# Side-chain swaps in a nanobody against a Streptomyces zinc-finger protein

Target, a zinc-finger domain-containing protein from Streptomyces: MPCTRYRTAITAHIEGDPLPQGVTEEELVTHLTACPDCTRWSKRLRALREATDDLLRRRRSGAPAKPV

Starting nanobody, numbered sequentially: QVQLVESGGGLVQAEGSLRLSCLVSGDIFILFKFGWYRQAPGKQREFVARINFRGSTEYADSVRGRFTISKDNSKKTLYLQMGSLQPEDTAVYYCRLPQSDKYWGQGTQVTVSS

All structures and binding effects were computed, not measured.

## Step 1: F53D and D101S

Introduced into the binder, F53D and D101S improved predicted affinity. In CDR2, F53 had rested against target H13, I14 and R46. Aspartate gave up that packing, kept the backbone hydrogen bond to R46 and formed a salt bridge with target R49. In CDR3, D101 had only grazed target E26, whereas serine hydrogen-bonded to it. Both swaps plausibly suited the local charge, and both entered the template, the best design so far.

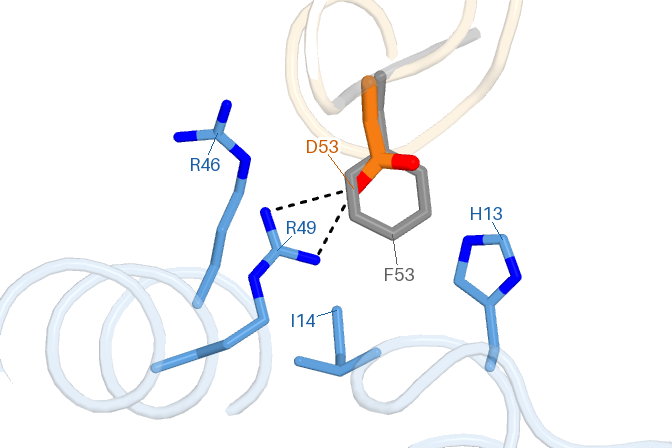
F53D near target H13, I14, R46 and R49, with the old side chain gray, the new one orange and target residues blue. Each close-up shows one of several predicted models, with close polar atoms joined by dashes; the description keeps to bonds found in a majority of the models.

## Step 2: F32P and R54D

With the template as the baseline, F32P and R54D sharply lowered predicted affinity. F32 in CDR1 had nestled among target H13, L28, V29 and L32, and R54 in CDR2 had paired with the target's D53. The variant could not be placed reliably. Losing the aromatic ring or reversing the charge could have been responsible.

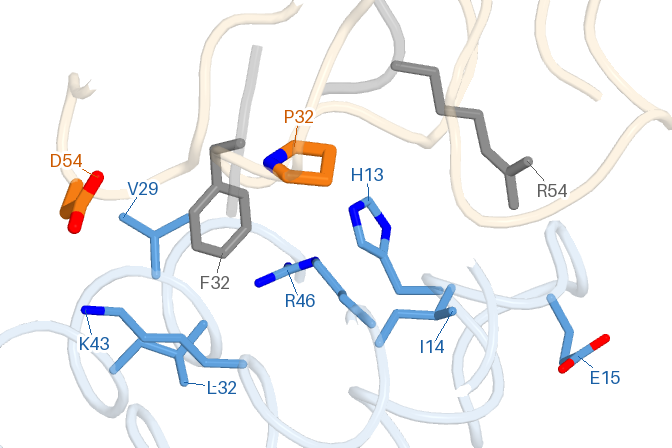
F32P and R54D with target H13, V29, L32 and R46.

## Step 3: I28T and Y103V

Against the template, I28T with Y103V was predicted to bind worse. T28 in CDR1 still touched target L32 and T33, though with a more polar side chain. Y103 in CDR3 had covered target V29 and T33 and hydrogen-bonded to the latter. Valine made no lasting contact, probably for lack of reach.

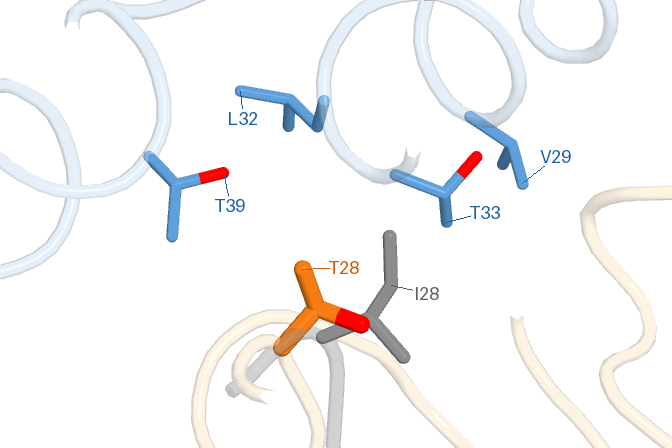
I28T with target V29, L32 and T33.

## Step 4: I28L and S56T

With I28L and S56T introduced, predicted affinity rose. Leucine met target L32 and T33 as isoleucine had, while position 56 in CDR2 stayed off the interface. Binder V2 and I30 lost their packing against target T33 and K43, respectively, so the contacts did not explain the gain. Both swaps joined the template.

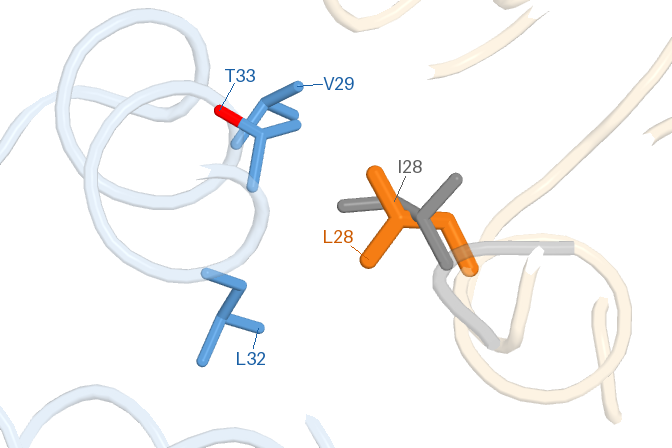
I28L with target V29, L32 and T33.

## Step 5: Q99P and S101D

The CDR3 swaps Q99P and S101D compromised predicted affinity. Proline kept glutamine's contact with target E25 and added V29, but binder positions 100 and 101 both lost their hydrogen bonds to target E26. Returning an acid to this acidic patch probably hurt, and proline may have reshaped the loop.

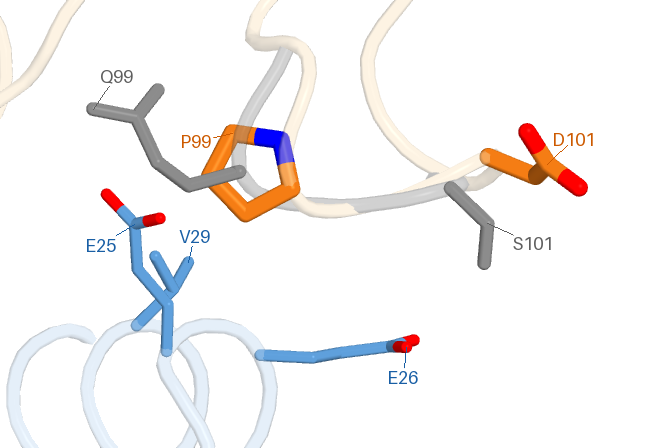
Q99P and S101D with target E25, E26 and V29.

## Step 6: L28V and I30A

Relative to the template, L28V and I30A lowered predicted affinity. V28 still reached target L32 and T33. A30 kept the backbone hydrogen bond to target R46 but lost isoleucine's packing against it. The two smaller CDR1 side chains likely buried less surface.

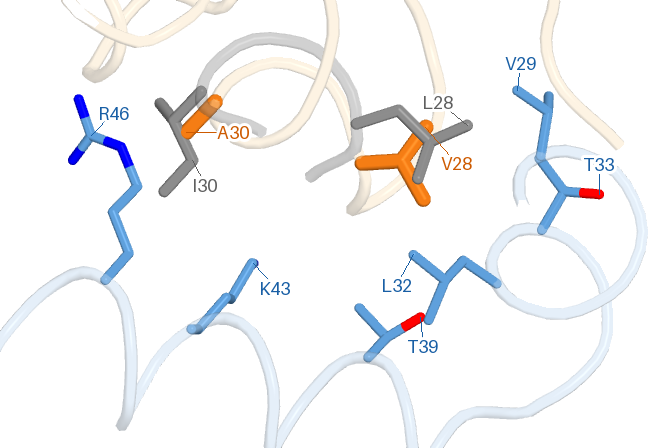
L28V and I30A with target L32, T33, K43 and R46.

## Step 7: D53W and S100R

The variant carrying D53W and S100R was predicted to bind far worse. Tryptophan lay against target I14, R46 and R49, sacrificing the backbone hydrogen bond and salt bridge. R100 only brushed target E26 and V29, and binder positions 100 and 101 both stopped hydrogen-bonding to E26. Despite its complementary charge, arginine may have been too long here.

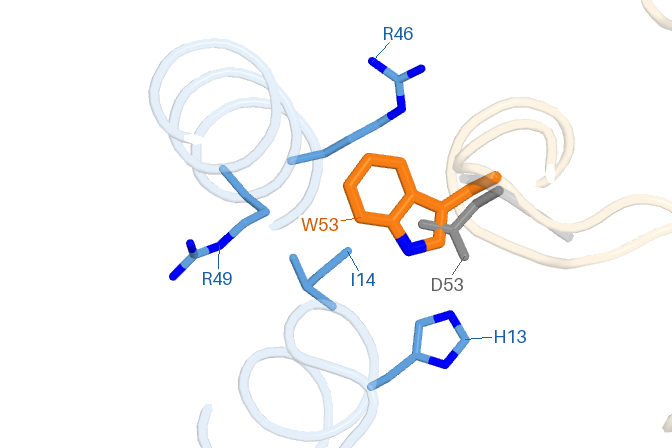
D53W with target H13, I14, R46 and R49.

## Step 8: I30D and N52S

With I30D and N52S introduced, predicted affinity held about steady. D30 kept the backbone hydrogen bond to target R46 and traded packing for a salt bridge with target K43. Binder D27 lost its own bridge to that lysine, so one ion pair seemed simply to replace another. Position 52 in CDR2 made no lasting contact with either side chain. The template stayed unchanged.

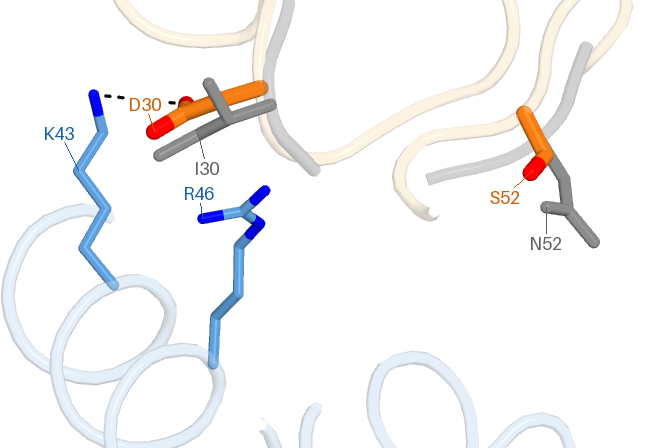
I30D and N52S with target K43 and R46.

## Step 9: D27E and L28S

Introduced into CDR1, D27E and L28S severely compromised predicted affinity, leaving no dependable pose. D27 had formed a salt bridge with target K43, and binder L28 had leaned on target L32 and T33. Glutamate preserved the charge but lengthened the side chain, while serine removed hydrophobic bulk. Either could have unsettled the loop.

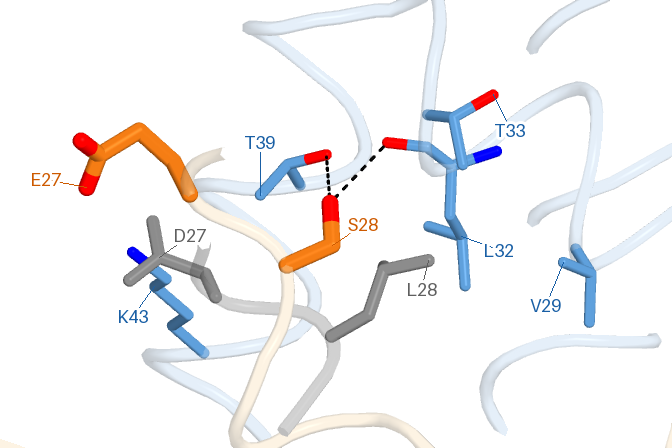
D27E and L28S with target L32, T33 and K43.

## Step 10: D27E and L97V

Compared with the template, D27E and L97V greatly lowered predicted affinity, and the placement was again uncertain. L97 in CDR3 had touched target V29, which a shorter valine might not reach. Sharing D27E with step 9 suggested that the K43 salt bridge needed aspartate's length, though the swap was never tested alone.

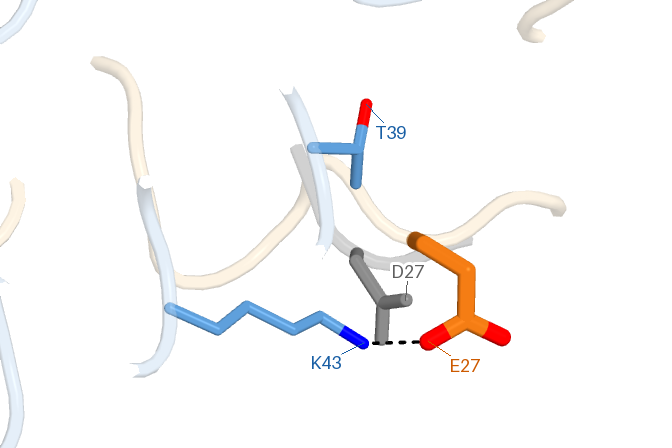
D27E with target T39 and K43.

## Step 11: I30D and L31I

Predicted binding with I30D and L31I was roughly equivalent to the template's. D30 again took over the target K43 salt bridge from binder D27. In CDR1, I31 preserved leucine's backbone hydrogen bond to target H13 and its contact with S42, while exchanging R46 for K43. These trades apparently balanced, and neither swap was kept.

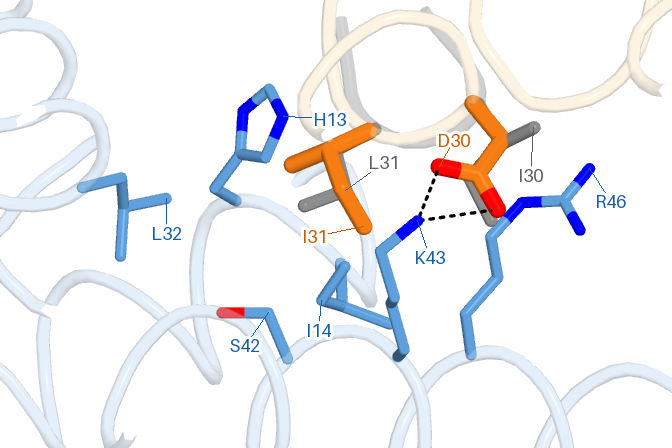
I30D and L31I with target H13, S42, K43 and R46.

## Step 12: L97I and Y103A

With L97I and Y103A introduced, predicted affinity fell steeply. I97 still met target V29, but A103 lost tyrosine's contacts with target V29 and T33. Binder R54 also lost its salt bridge to the target's D53. Together with step 3, this suggested that position 103 needed a large side chain.

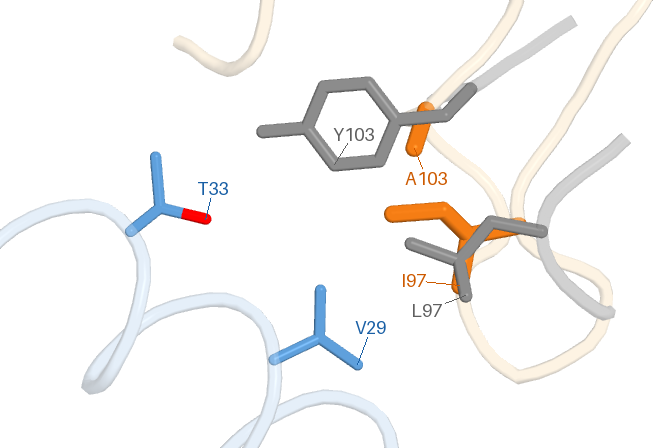
L97I and Y103A with target V29 and T33.

## Step 13: F32N and S100T

F32N and S100T gave a much weaker predicted affinity and no trustworthy pose. Asparagine offered a small polar group to the largely hydrophobic target patch that F32 had covered. Threonine kept the hydroxyl S100 had presented to target E26 but added a methyl. Losing the ring seemed the likelier cause.

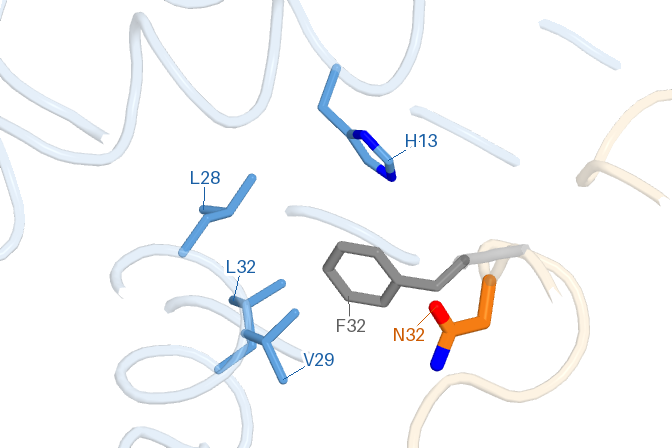
F32N, laid onto the earlier design's pose, with target H13, L28, V29 and L32.

## Step 14: L28Y and Q99R

From the template baseline, L28Y and Q99R lowered predicted affinity substantially. Y28 touched target V29 and L32 instead of L32 and T33. R99 lay against target E25, like glutamine, without forming a salt bridge, and binder S100 slipped off target V29. The larger side chains may have shifted the loops.

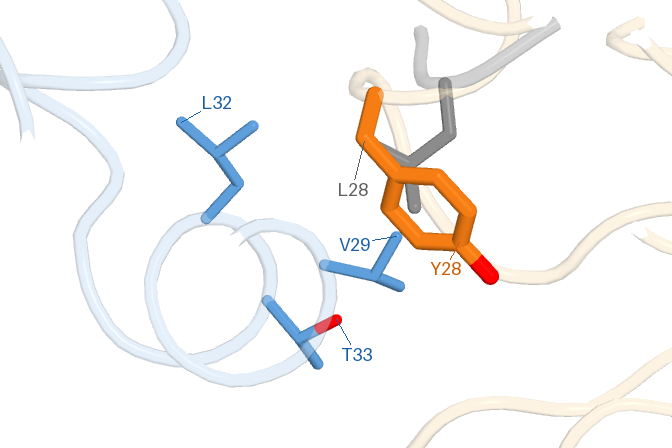
L28Y with target V29, L32 and T33.

## Step 15: L28G and F32M

Binding was predicted to be far worse with L28G and F32M, and the complex was poorly defined. Both original side chains had pressed against target L32. Glycine removed one altogether, and flexible methionine may have been a poor substitute for the other's flat ring.

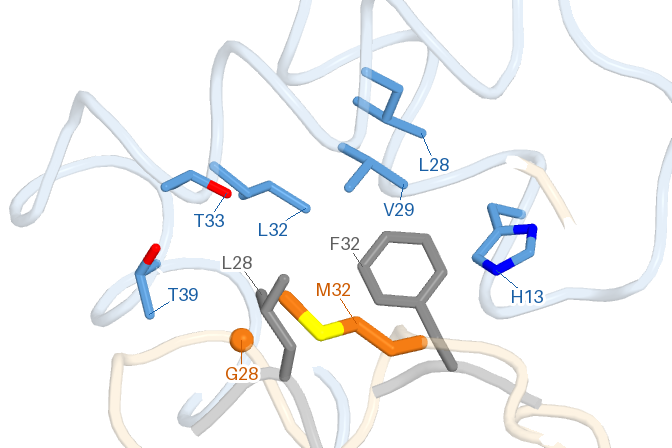
L28G and F32M with target H13, L28, V29, L32 and T33.

## Step 16: D27G and L28I

With D27G and L28I introduced, predicted affinity dropped sharply and no reliable pose emerged. Isoleucine had occupied position 28 in earlier designs that docked, so suspicion fell mainly on glycine, which removed the charge facing target K43 and could have loosened CDR1.

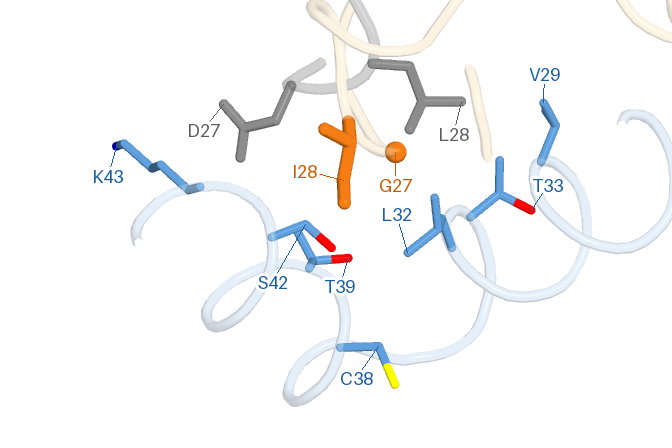
D27G and L28I with target L32, T33 and K43.

## Step 17: I30F and Q99D

Introduced together, I30F and Q99D badly compromised predicted affinity. F30 scarcely reached target R46, losing isoleucine's packing and backbone hydrogen bond. D99 placed a negative charge beside target E25, probably a repulsive pairing. The salt bridge from binder D53 also moved from target R49 to R46.

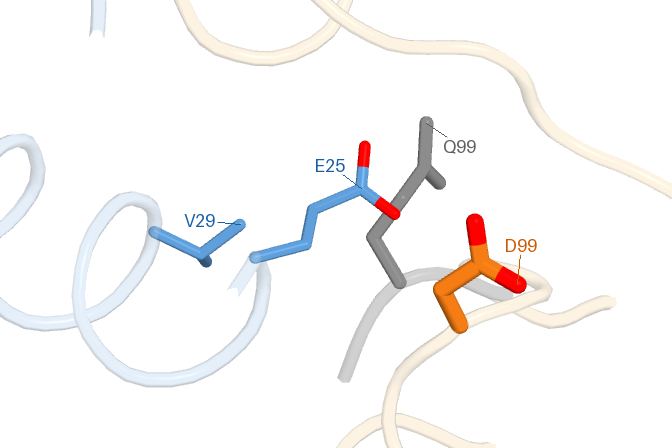
Q99D with target E25 and V29.

## Step 18: L31V and F32S

Relative to the template, L31V and F32S lowered predicted affinity by a wide margin, with the pose left in doubt. Valine shortened a side chain that had reached target S42 and R46, and serine removed the ring over the hydrophobic patch. Every replacement of F32 had ended this way, though each came with a second swap.

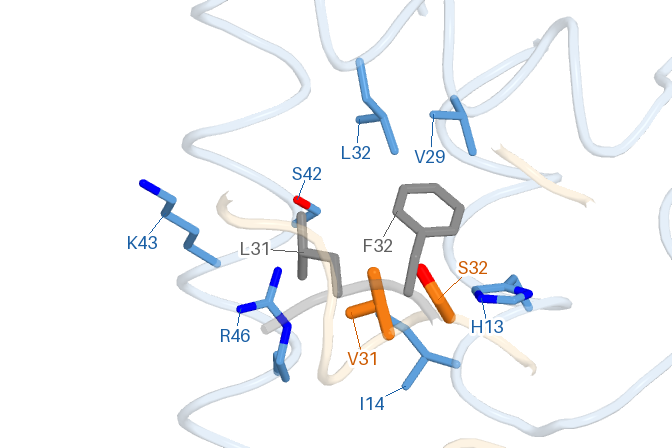
L31V and F32S with target H13, V29, L32, S42 and R46.

## Step 19: L31I and P98E

The pair L31I and P98E was predicted to bind better than the template. I31 kept the backbone hydrogen bond to target H13 and the contact with S42, and touched L32 in place of R46. Binder I30 regained contact with target K43, and binder D53 now bridged both R46 and R49. Position 98 in CDR3 stayed off the interface but might have acted through loop shape. Both swaps were kept, their separate contributions unresolved.

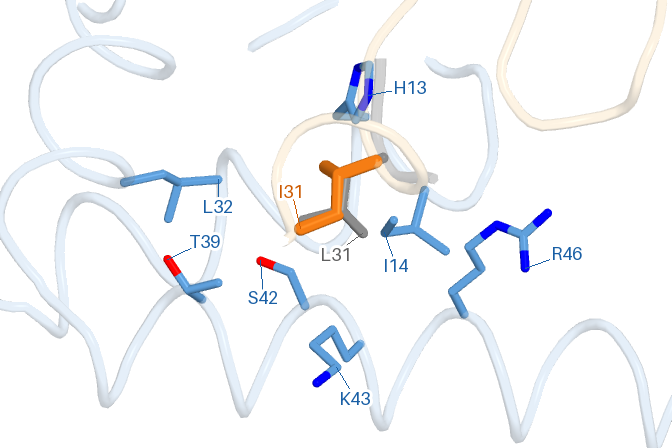
L31I with target H13, L32, S42 and R46.

## The resulting design

The step 19 design was the best overall, with a confidently modelled interface and much stronger predicted binding than the start. It carried I28L, L31I, F53D, S56T, P98E and D101S.

Final sequence: QVQLVESGGGLVQAEGSLRLSCLVSGDLFIIFKFGWYRQAPGKQREFVARINDRGTTEYADSVRGRFTISKDNSKKTLYLQMGSLQPEDTAVYYCRLEQSSKYWGQGTQVTVSS

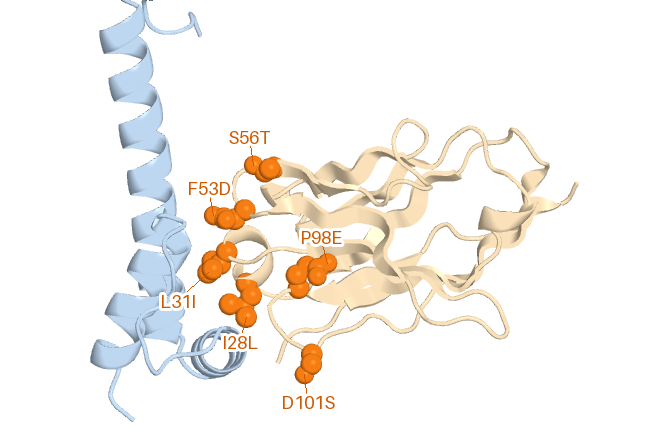
The final complex, with the target pale blue, the binder pale orange and side chains differing from the start as orange spheres.

## What the target wanted

Because swaps came in pairs, preferences at single positions remained inferences. The predictions favored hydrophobic cover for the helical surface around target L28, V29, L32 and T33. Binder F32 sat at its center, supported by leucine at 28 and 97, isoleucine at 31 and the large Y103.

On the basic side, they favored binder D27 facing target K43 and binder D53 facing target R46 and R49. Binder positions 30 and 31 supplied backbone hydrogen bonds to target R46 and H13, with isoleucine or aspartate tolerated at 30, while R54 paired with the target's D53. Beside the acidic target E25 and E26, they favored neutral polar residues: Q99, S100 and S101.

The predictions argued against replacing binder F32 or D27, shrinking Y103 or L28, placing acids at 99 or 101, and adding bulk at 28, 30, 53, 99 or 100.